Substitutions in a nanobody against an Hpt domain-containing protein

The target was an Hpt domain-containing protein from Jiella flava.

Target sequence: MTAQPSKTDLIDAKLRTLTEKFRTSTLGDIERLHEIVRDTDSEVGPRRDGMRRIAHSLAGRAGTFGFPKITAAAAELEDAIVAGQEDLEGLLQRLTAAVESELTTETVTTGG

Starting nanobody, numbered sequentially along the chain: EVQLVESGGGLVQAGGSLRLSCVASGITLSSYVVAWYRQPPGNERDWVATIFRRITLYADSVKGRFTVSRDNAKNTLYLQMNSLEPEDTATYYCWDNRNEIWGQGTLVTVSS

Backbone model:
């Protein structure tokens, strides 16, 4: 049974929670990006702006949490949107692969 | 309307196994981020596992013991829980990230 947590234990638990939230929110971002790319009914401008904002935010957060492949792929997607590139599906697939690579198997160095 | 219904909870002895189900309606699980959370008595909800496409993520406390999976034909999310410990006692919730909807929960009690 866990003993009363120390200040260090509480900080570690908070950081673990933030990392877990980042992982889940990243999958949500990828889900949303795939939806937007498939949506041919909505206006192009708002759709592209929505994708740009997601990619920008994801690149920043992934950089903060130390995920360089996700950071790079998200930045490439953002840059392509800003540059007016119309076919974004390939870049989205690359970003999805980066997420799978970096989030599915992180460093497992303890106990086992 | 989107609805998630968890089932499969119950009383189980430590070391035992249990499989939870979450039946979804109003969304197609294969395209969305879906997660399991749990709320131990008197505590906050803790993230357990997430599935999106072929990507699965697990909290460190359950990695190696719990497996999330999906049956697309039944639009159902599963959580296979093995090597259960008293610390796994909680109400387990299914979470739909897109609609931000929780199920009603299913109680798992692990006796020592």
């Amino acid at each position: 049974m866990t003993a009363q947590p120390s200040k260090t234990d509480l900080i570690d638990a908070k950081l673990r929670t933030l990392t877990e939230k980042f992982r889940t929110s990243t999958l949500g971002d990828i889900e949303r990006l795939h939806e937007i790319v498939r949506d041919t009914d909505s206006e192009v401008g708002p759709r592209r702006d929505g994708m740009r904002r997601i990619a920008h935010s994801l690149a920043g957060r992934a950089g903060t949490f130390g995920f360089p492949k996700i950071t790079a792929a998200a930045a490439e997607l953002e840059d392509a949107i800003v540059a007016g590139q119309e076919d974004l599906e390939g870049l989205l697939q690359r970003l999805t692969a980066a997420v799978e690579s970096e989030l599915t198997t992180e460093t497992v160095t303890t106990g086992g | 309307e989107v609805q998630l219904v968890e089932s499969g909870g119950g009383l189980v002895q430590a070391g035992g196994s249990l499989r939870l189900s979450c039946v979804a309606s109003g969304i197609t699980l294969s395209s969305y981020v879906v997660a399991w959370y749990r709320q131990p008595p008197g505590n906050e909800r803790d993230w357990v596992a997430t599935i999106f496409r072929r990507i699965t993520l697990y909290a460190d406390s359950v990695k190696g013991r719990f497996t999330v999976s999906r049956d697309n034909a039944k639009n159902t999310l599963y959580l296979q829980m093995n090597s259960l410990e008293p610390e796994d006692t909680a109400t387990y919730y299914c979470w739909d990230n897109r609609n931000e909807i929780w199920g009603q929960g299913t109680l798992v009690t692990v006796s020592s």

All the structures and binding effects described here were predicted by computation, and none was measured.

The first trial combined Tyr32→Leu in the nanobody's CDR1 with Leu57→Tyr in CDR2, and the modelled interaction got weaker. In the parent, the best design so far, Tyr32 lay against the target's Glu31, while Leu57 sat among the target's Arg23, Leu27 and Leu103. The variant could not be placed reliably. A tyrosine may have been too bulky for that mostly hydrophobic spot, but either substitution could have been responsible.

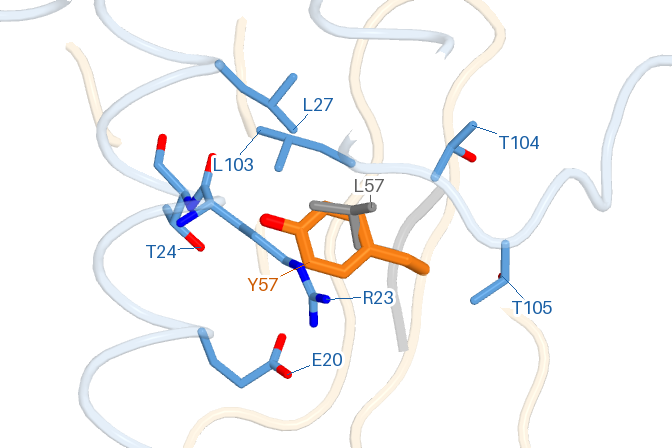
Leu57→Tyr near the target's Arg23, Leu27 and Leu103, with the old side chain in gray, the new one in orange and target residues in blue. Dashes in these pictures mark polar contacts in a single prediction; only those that persist from model to model count as bonds in the text.

Thr50→Phe and Arg53→Pro, both in CDR2, together weakened the modelled interaction. Thr50 had touched the target's Leu27, and Arg53 had rested against and hydrogen-bonded to the target's His34. Proline cannot donate that bond and restricts the backbone, while phenylalanine needs much more room than threonine. No dependable binding geometry emerged to distinguish these possibilities.

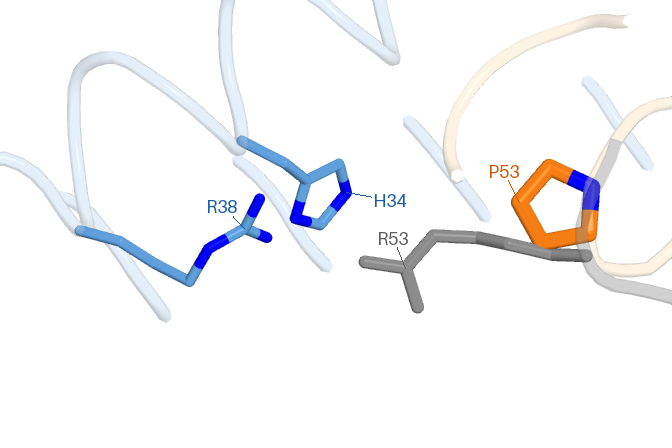
Arg53→Pro by the target's His34 and Arg38, with the variant laid onto the parent's pose.

With Arg53→His and the CDR3 substitution Arg98→Asn, the modelled interaction came out weaker. Each arginine had been near a positive target residue, Arg38 and Arg32 respectively, so removing them might have eased repulsion. But Arg53 also supplied the hydrogen bond to His34, and Arg98 formed a salt bridge with the target's Glu35. The new complex was uncertain, and those favorable contacts may have mattered more than the repulsion.

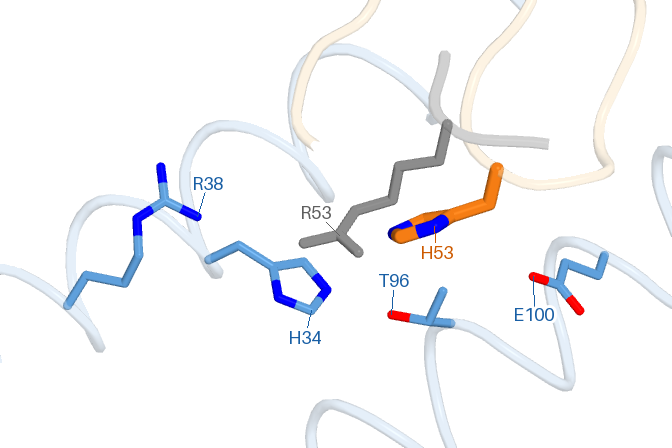
Arg53→His with the target's His34, Arg38, Thr96 and Glu100.

Val33→Pro in CDR1 gave a weaker modelled interaction. Val33 had contacted the target's Leu27 and Glu31 and made a backbone hydrogen bond to Glu31. Proline has no amide hydrogen and constrains the main chain, so it probably disturbed this close fit, although the variant's position was too uncertain to confirm that.

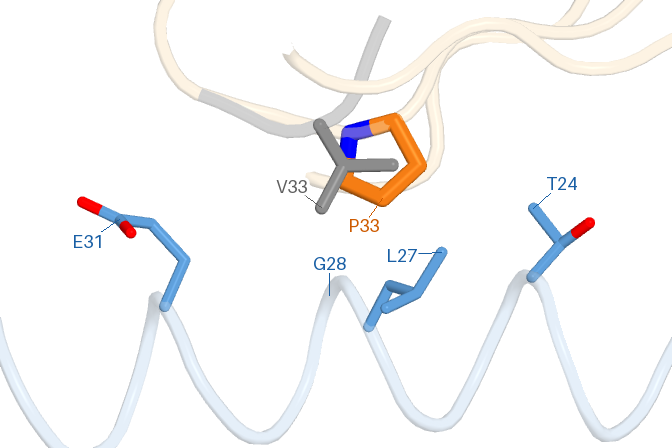
Val33→Pro with the target's Thr24, Leu27, Gly28 and Glu31.

After Leu57→Gly, the modelled interaction was weaker, and the nanobody had no well-defined position on the target. Glycine removed the entire side chain that had filled the space among the target's Arg23, Leu27 and Leu103. The likely cost was lost hydrophobic burial, perhaps with added backbone flexibility.

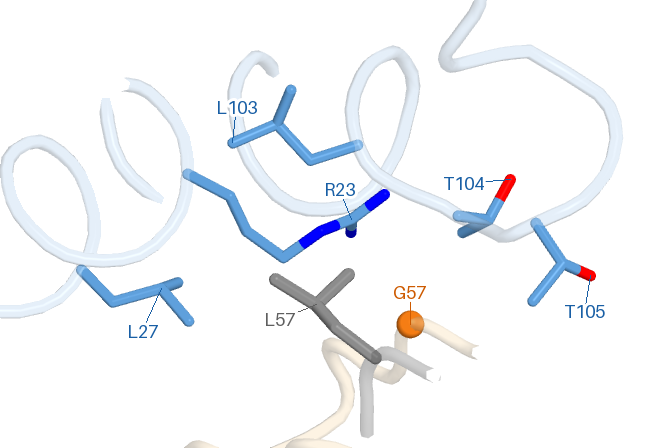
Leu57→Gly near the target's Arg23, Leu27 and Leu103.

Tyr32→Arg made the modelled interaction stronger, and this variant became the parent. Where the tyrosine had simply leaned against the target's Glu31, the arginine formed a salt bridge with it. A long, positive side chain suits an exposed carboxylate, and that pairing plausibly accounted for the gain.

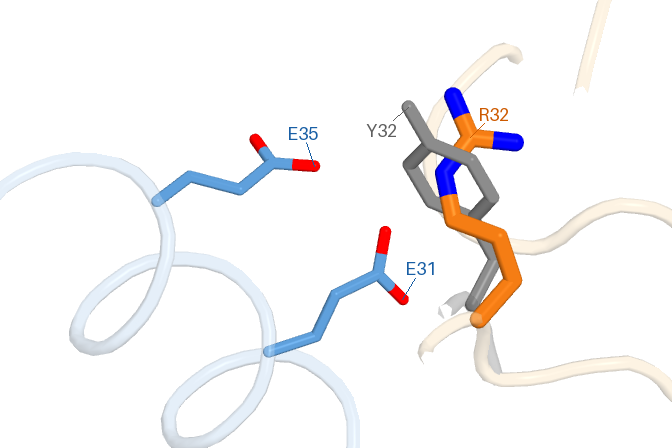
Tyr32→Arg beside the target's Glu31 and Glu35.

Ile55→Val in CDR2 and Asn97→Arg in CDR3 left the modelled interaction about the same, so neither was kept. Val55 retained isoleucine's contacts with the target's Leu27 and Glu100 and added Leu103. Asn97 had only grazed the target's Thr24 and Gly28, whereas Arg97 lay against Gly28 and formed a salt bridge with Glu31. The nanobody's Arg32, however, lost its own bridge to that glutamate.

Elsewhere, the nanobody's Arg53 exchanged its hydrogen bond to the target's His34 for contact with Thr96 and a salt bridge with Glu100. Its Thr56 gained a backbone hydrogen bond to the target's Thr105, and its Trp47 lost contact with the target's Glu20. Gains and losses seem to have balanced.

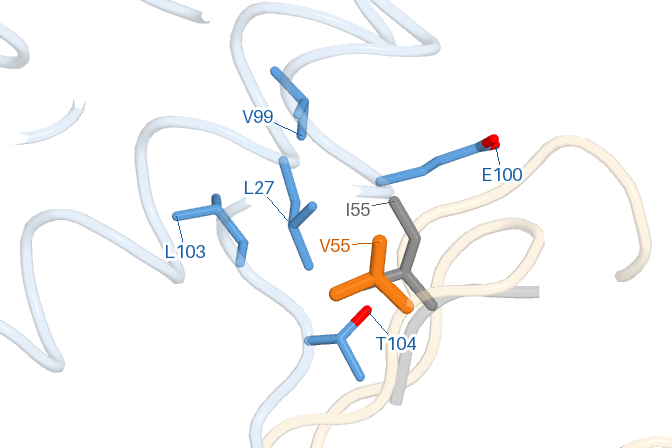
Ile55→Val with the target's Leu27, Glu100 and Leu103.

The CDR2 pair Phe52→Leu and Tyr58→Val produced essentially no change in the modelled interaction, and the parent stayed. Leu52 touched the same target residues as the phenylalanine, Leu27, Ile30 and Glu31, suggesting that an aromatic ring was not essential. Tyr58 had made no consistent contact, while Val58 met the target's Glu106 and made a backbone hydrogen bond to Thr105. The nanobody's Thr56 also bonded to the Thr105 backbone, and its Thr50 gained contact with Leu27. These additions brought no net benefit.

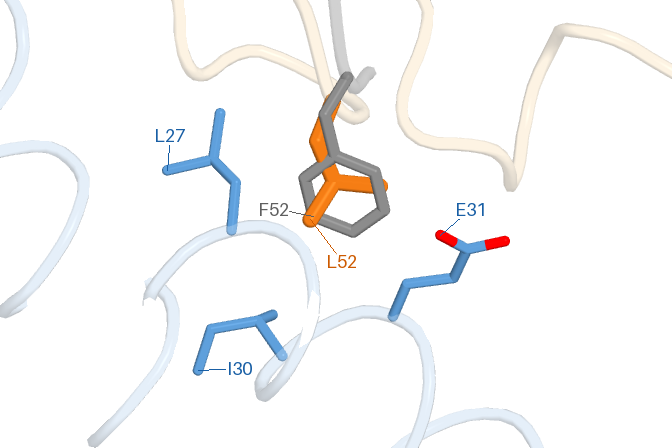
Phe52→Leu with the target's Leu27, Ile30 and Glu31.

Ser31→Arg in CDR1 strengthened the modelled interaction and was carried forward alongside Arg32. The serine had scarcely reached the target's Glu31, and the longer arginine lay against the target's Arg38. Arginines can stack, but their like charges also repel, so this contact did not readily explain the improvement.

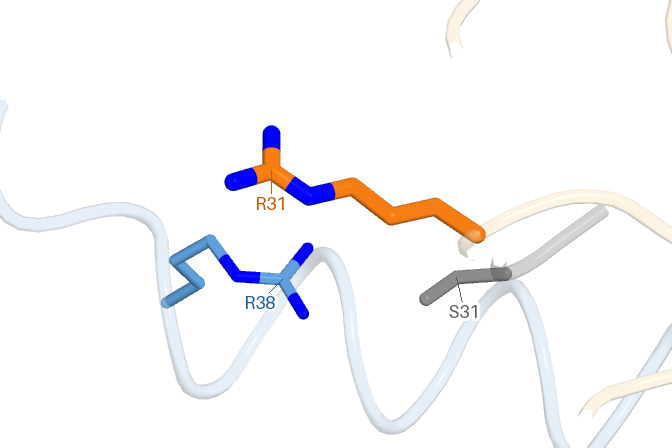
Ser31→Arg beside the target's Arg38.

When Arg31→Ile was combined with Phe52→Lys, the modelled interaction became much weaker, with no credible placement of the nanobody. The pair removed the arginine that had reached the target's Arg38 and put a charge where phenylalanine had covered the target's Leu27, Ile30 and Glu31. Burying lysine against two hydrophobic residues would probably be costly even with a glutamate nearby, though the trial did not separate the two effects.

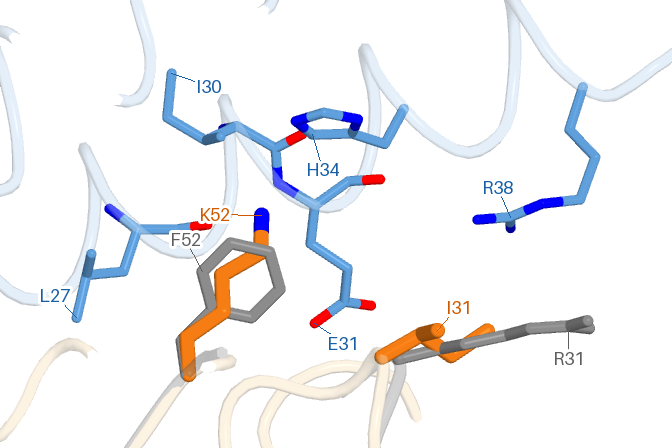
Phe52→Lys and Arg31→Ile, laid onto the parent's pose, with the target's Leu27, Ile30, Glu31, His34 and Arg38.

Arg32→His together with Phe52→Tyr yielded a stronger modelled interaction, and both entered the parent. His32 gave up the salt bridge and only brushed the target's Glu31, while Tyr52 kept the ring's contacts with Leu27, Ile30 and Glu31. The nanobody's Asn97 now hydrogen-bonded to Glu31, and its framework Trp47 reached the target's Thr24, although its Asp96 came unfavorably close to Glu31. A small resettling of the interface may have helped, but neither substitution could be credited alone. The salt bridge from position 32 was evidently dispensable in this setting.

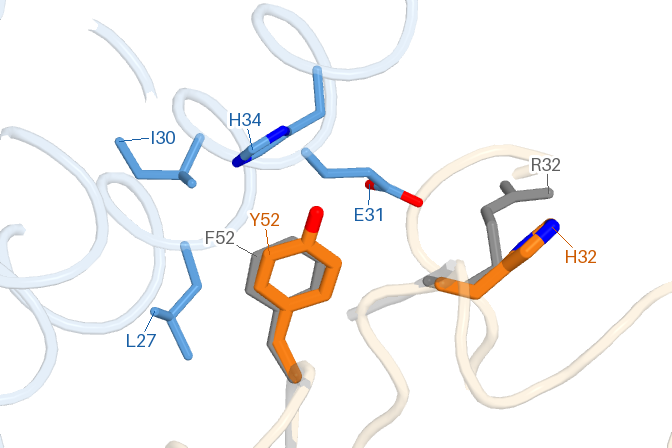
Phe52→Tyr and Arg32→His with the target's Leu27, Ile30, Glu31 and His34.

Ile55→Thr led to a weaker modelled interaction. Isoleucine had touched the target's Leu27 and Glu100, and threonine kept only Leu27. New contacts from the nanobody's Arg53 to the target's Thr96, and between the backbones of its Thr56 and the target's Thr105, did not compensate. Since the similarly shaped valine had been tolerated in an earlier pair, threonine's polarity seemed a likelier cause than its size.

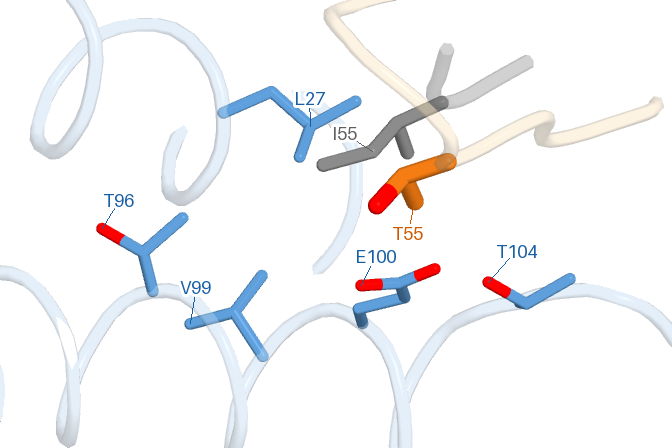
Ile55→Thr near the target's Leu27, Val99 and Glu100.

Tyr52→Arg weakened the modelled interaction sharply and left the complex poorly defined. The tyrosine had covered the target's Leu27 and Ile30 as well as Glu31. Phenylalanine, leucine and tyrosine had all been accommodated here, whereas both variants with a positive charge fared badly. The position appeared to need hydrophobic bulk more than a partner for the glutamate.

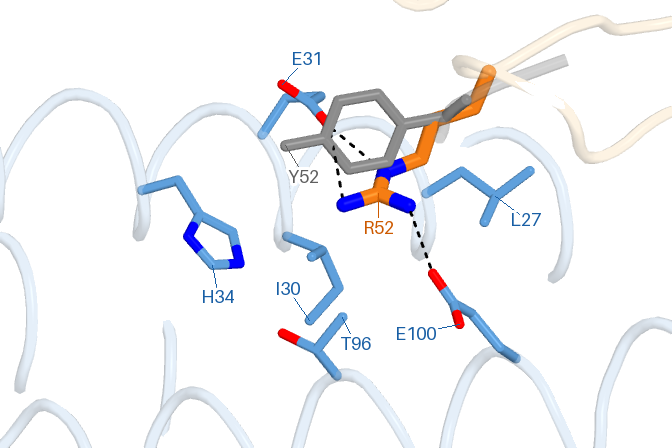
Tyr52→Arg with the target's Leu27, Ile30, Glu31 and His34.

With Asn97→Val the modelled interaction was roughly unchanged, and the parent was retained. Valine lost the hydrogen bond to the target's Glu31 and made only glancing contact with Thr24. The nanobody's Trp47 left Thr24, but its Thr50 hydrogen-bonded to that residue and its Leu57 reached the target's Thr104. Its Asp60 and Asp96 also no longer sat close to the target's Glu20 and Glu31, respectively. Less repulsion may have offset the lost bond, and as with arginine earlier, position 97 looked tolerant.

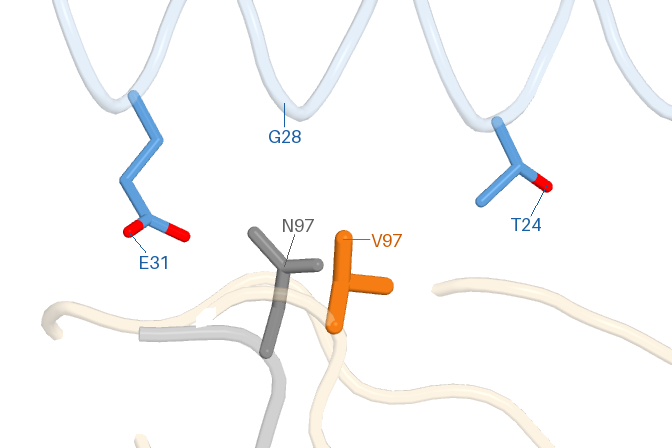
Asn97→Val with the target's Thr24, Gly28 and Glu31.

Ile55→His made the modelled interaction far weaker, and no trustworthy arrangement was found. A flat, polar ring had replaced the branched aliphatic group between the target's Leu27 and Glu100. Taken with valine and threonine, this suggested a preference for a compact, nonpolar side chain.

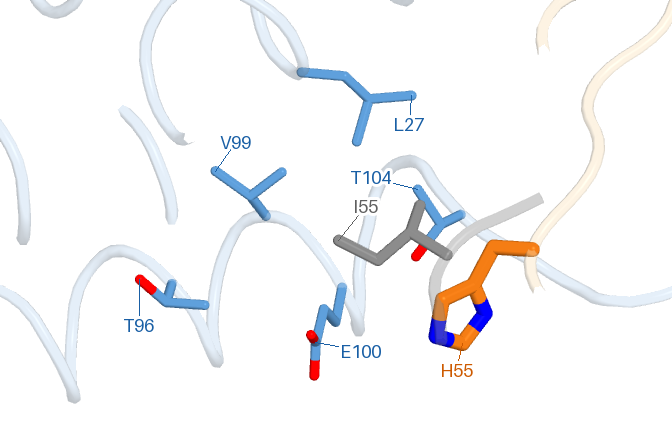
Ile55→His near the target's Leu27, Val99 and Glu100.

Leu57→Lys caused a large weakening of the modelled interaction, with the nanobody's position left uncertain. Leucine had nestled against the target's Leu27, Leu103 and Arg23. Lysine would bring a positive charge next to two leucines and an arginine, so burial of the charge and repulsion could both have contributed.

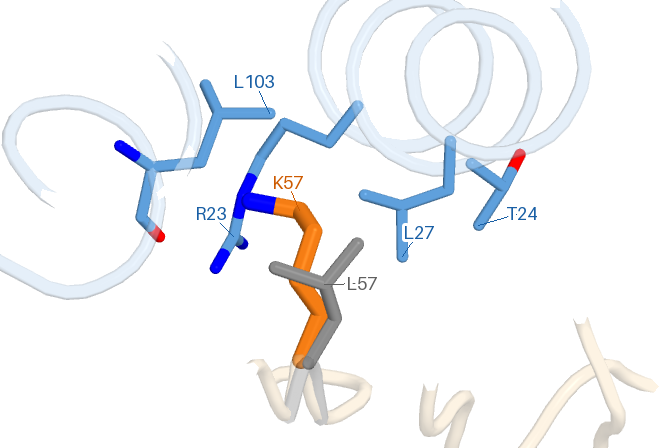
Leu57→Lys, laid onto the parent's pose, with the target's Arg23, Thr24, Leu27 and Leu103.

For Leu57→Trp, the modelled interaction was much weaker, and the complex could not be modelled with confidence. Tryptophan is hydrophobic, but its rigid double ring probably exceeded the space among the target's Arg23, Leu27 and Leu103. Alongside glycine, lysine and the paired tyrosine, it pointed to a site selective for both size and chemistry.

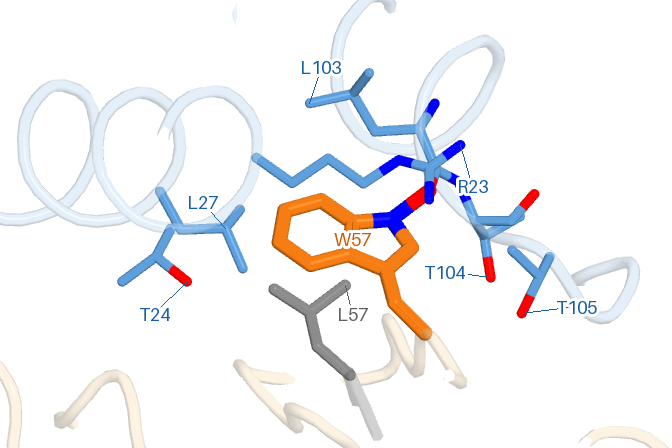
Leu57→Trp near the target's Arg23, Leu27 and Leu103.

Val33→Ile with Ile55→Glu greatly weakened the modelled interaction, leaving no convincing binding mode. Glu55 would put a carboxylate where isoleucine had met the target's Leu27 and the negatively charged Glu100. Ile33 added a carbon where valine had fitted against Leu27 and Glu31 and held its backbone hydrogen bond. The other results at position 55 made the glutamate the likelier cause, but the effect of Ile33 alone remained unknown.

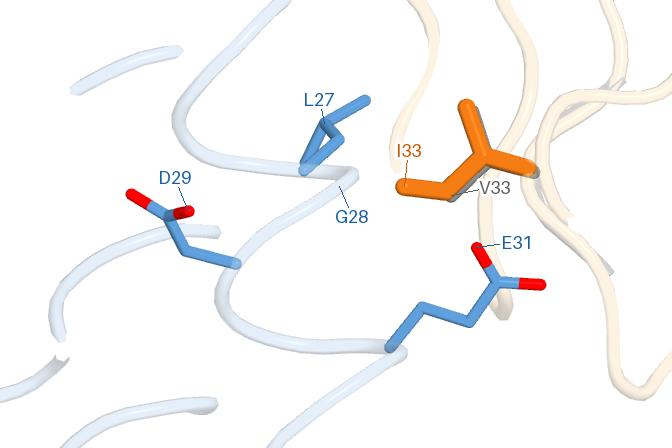
Val33→Ile, laid onto the parent's pose, with the target's Leu27, Gly28, Asp29 and Glu31.

The best design overall carried Ser31→Arg, Tyr32→His and Phe52→Tyr relative to the start, position 32 having passed through arginine. Its modelled interaction was far stronger than that of the starting nanobody, although the interface was predicted with only moderate confidence. In this complex its Arg31 also formed a salt bridge with the target's Glu35, which may help explain that residue's value.

Final sequence: EVQLVESGGGLVQAGGSLRLSCVASGITLSRHVVAWYRQPPGNERDWVATIYRRITLYADSVKGRFTVSRDNAKNTLYLQMNSLEPEDTATYYCWDNRNEIWGQGTLVTVSS

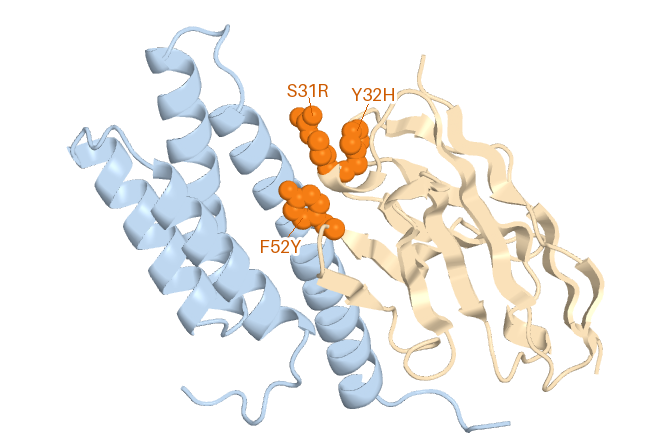
The whole final complex, with the target in pale blue, the nanobody in pale orange and the side chains that differ from the start as orange spheres.

Taken together, the predictions favored a binder that covered the hydrophobic helical surface around the target's Leu27, Ile30 and Leu103 with closely fitting side chains. On the nanobody, that meant leucine at 57, isoleucine or possibly valine at 55, and an uncharged, largely hydrophobic residue at 52, with tyrosine in the best design. Val33, with its backbone hydrogen bond to the target's Glu31, and Thr50 completed the cover over Leu27.

Around that core, the predictions favored polar partners for the target's Glu31, His34 and Glu35. Arginine helped at nanobody position 31, and Arg53 and Arg98 seemed worth keeping, although they were only replaced in paired substitutions. Positions 32 and 97 allowed more variety. The changes to avoid were charge at 52 or 57, polar or charged groups at 55, a much smaller or larger side chain at 57, and proline at 33.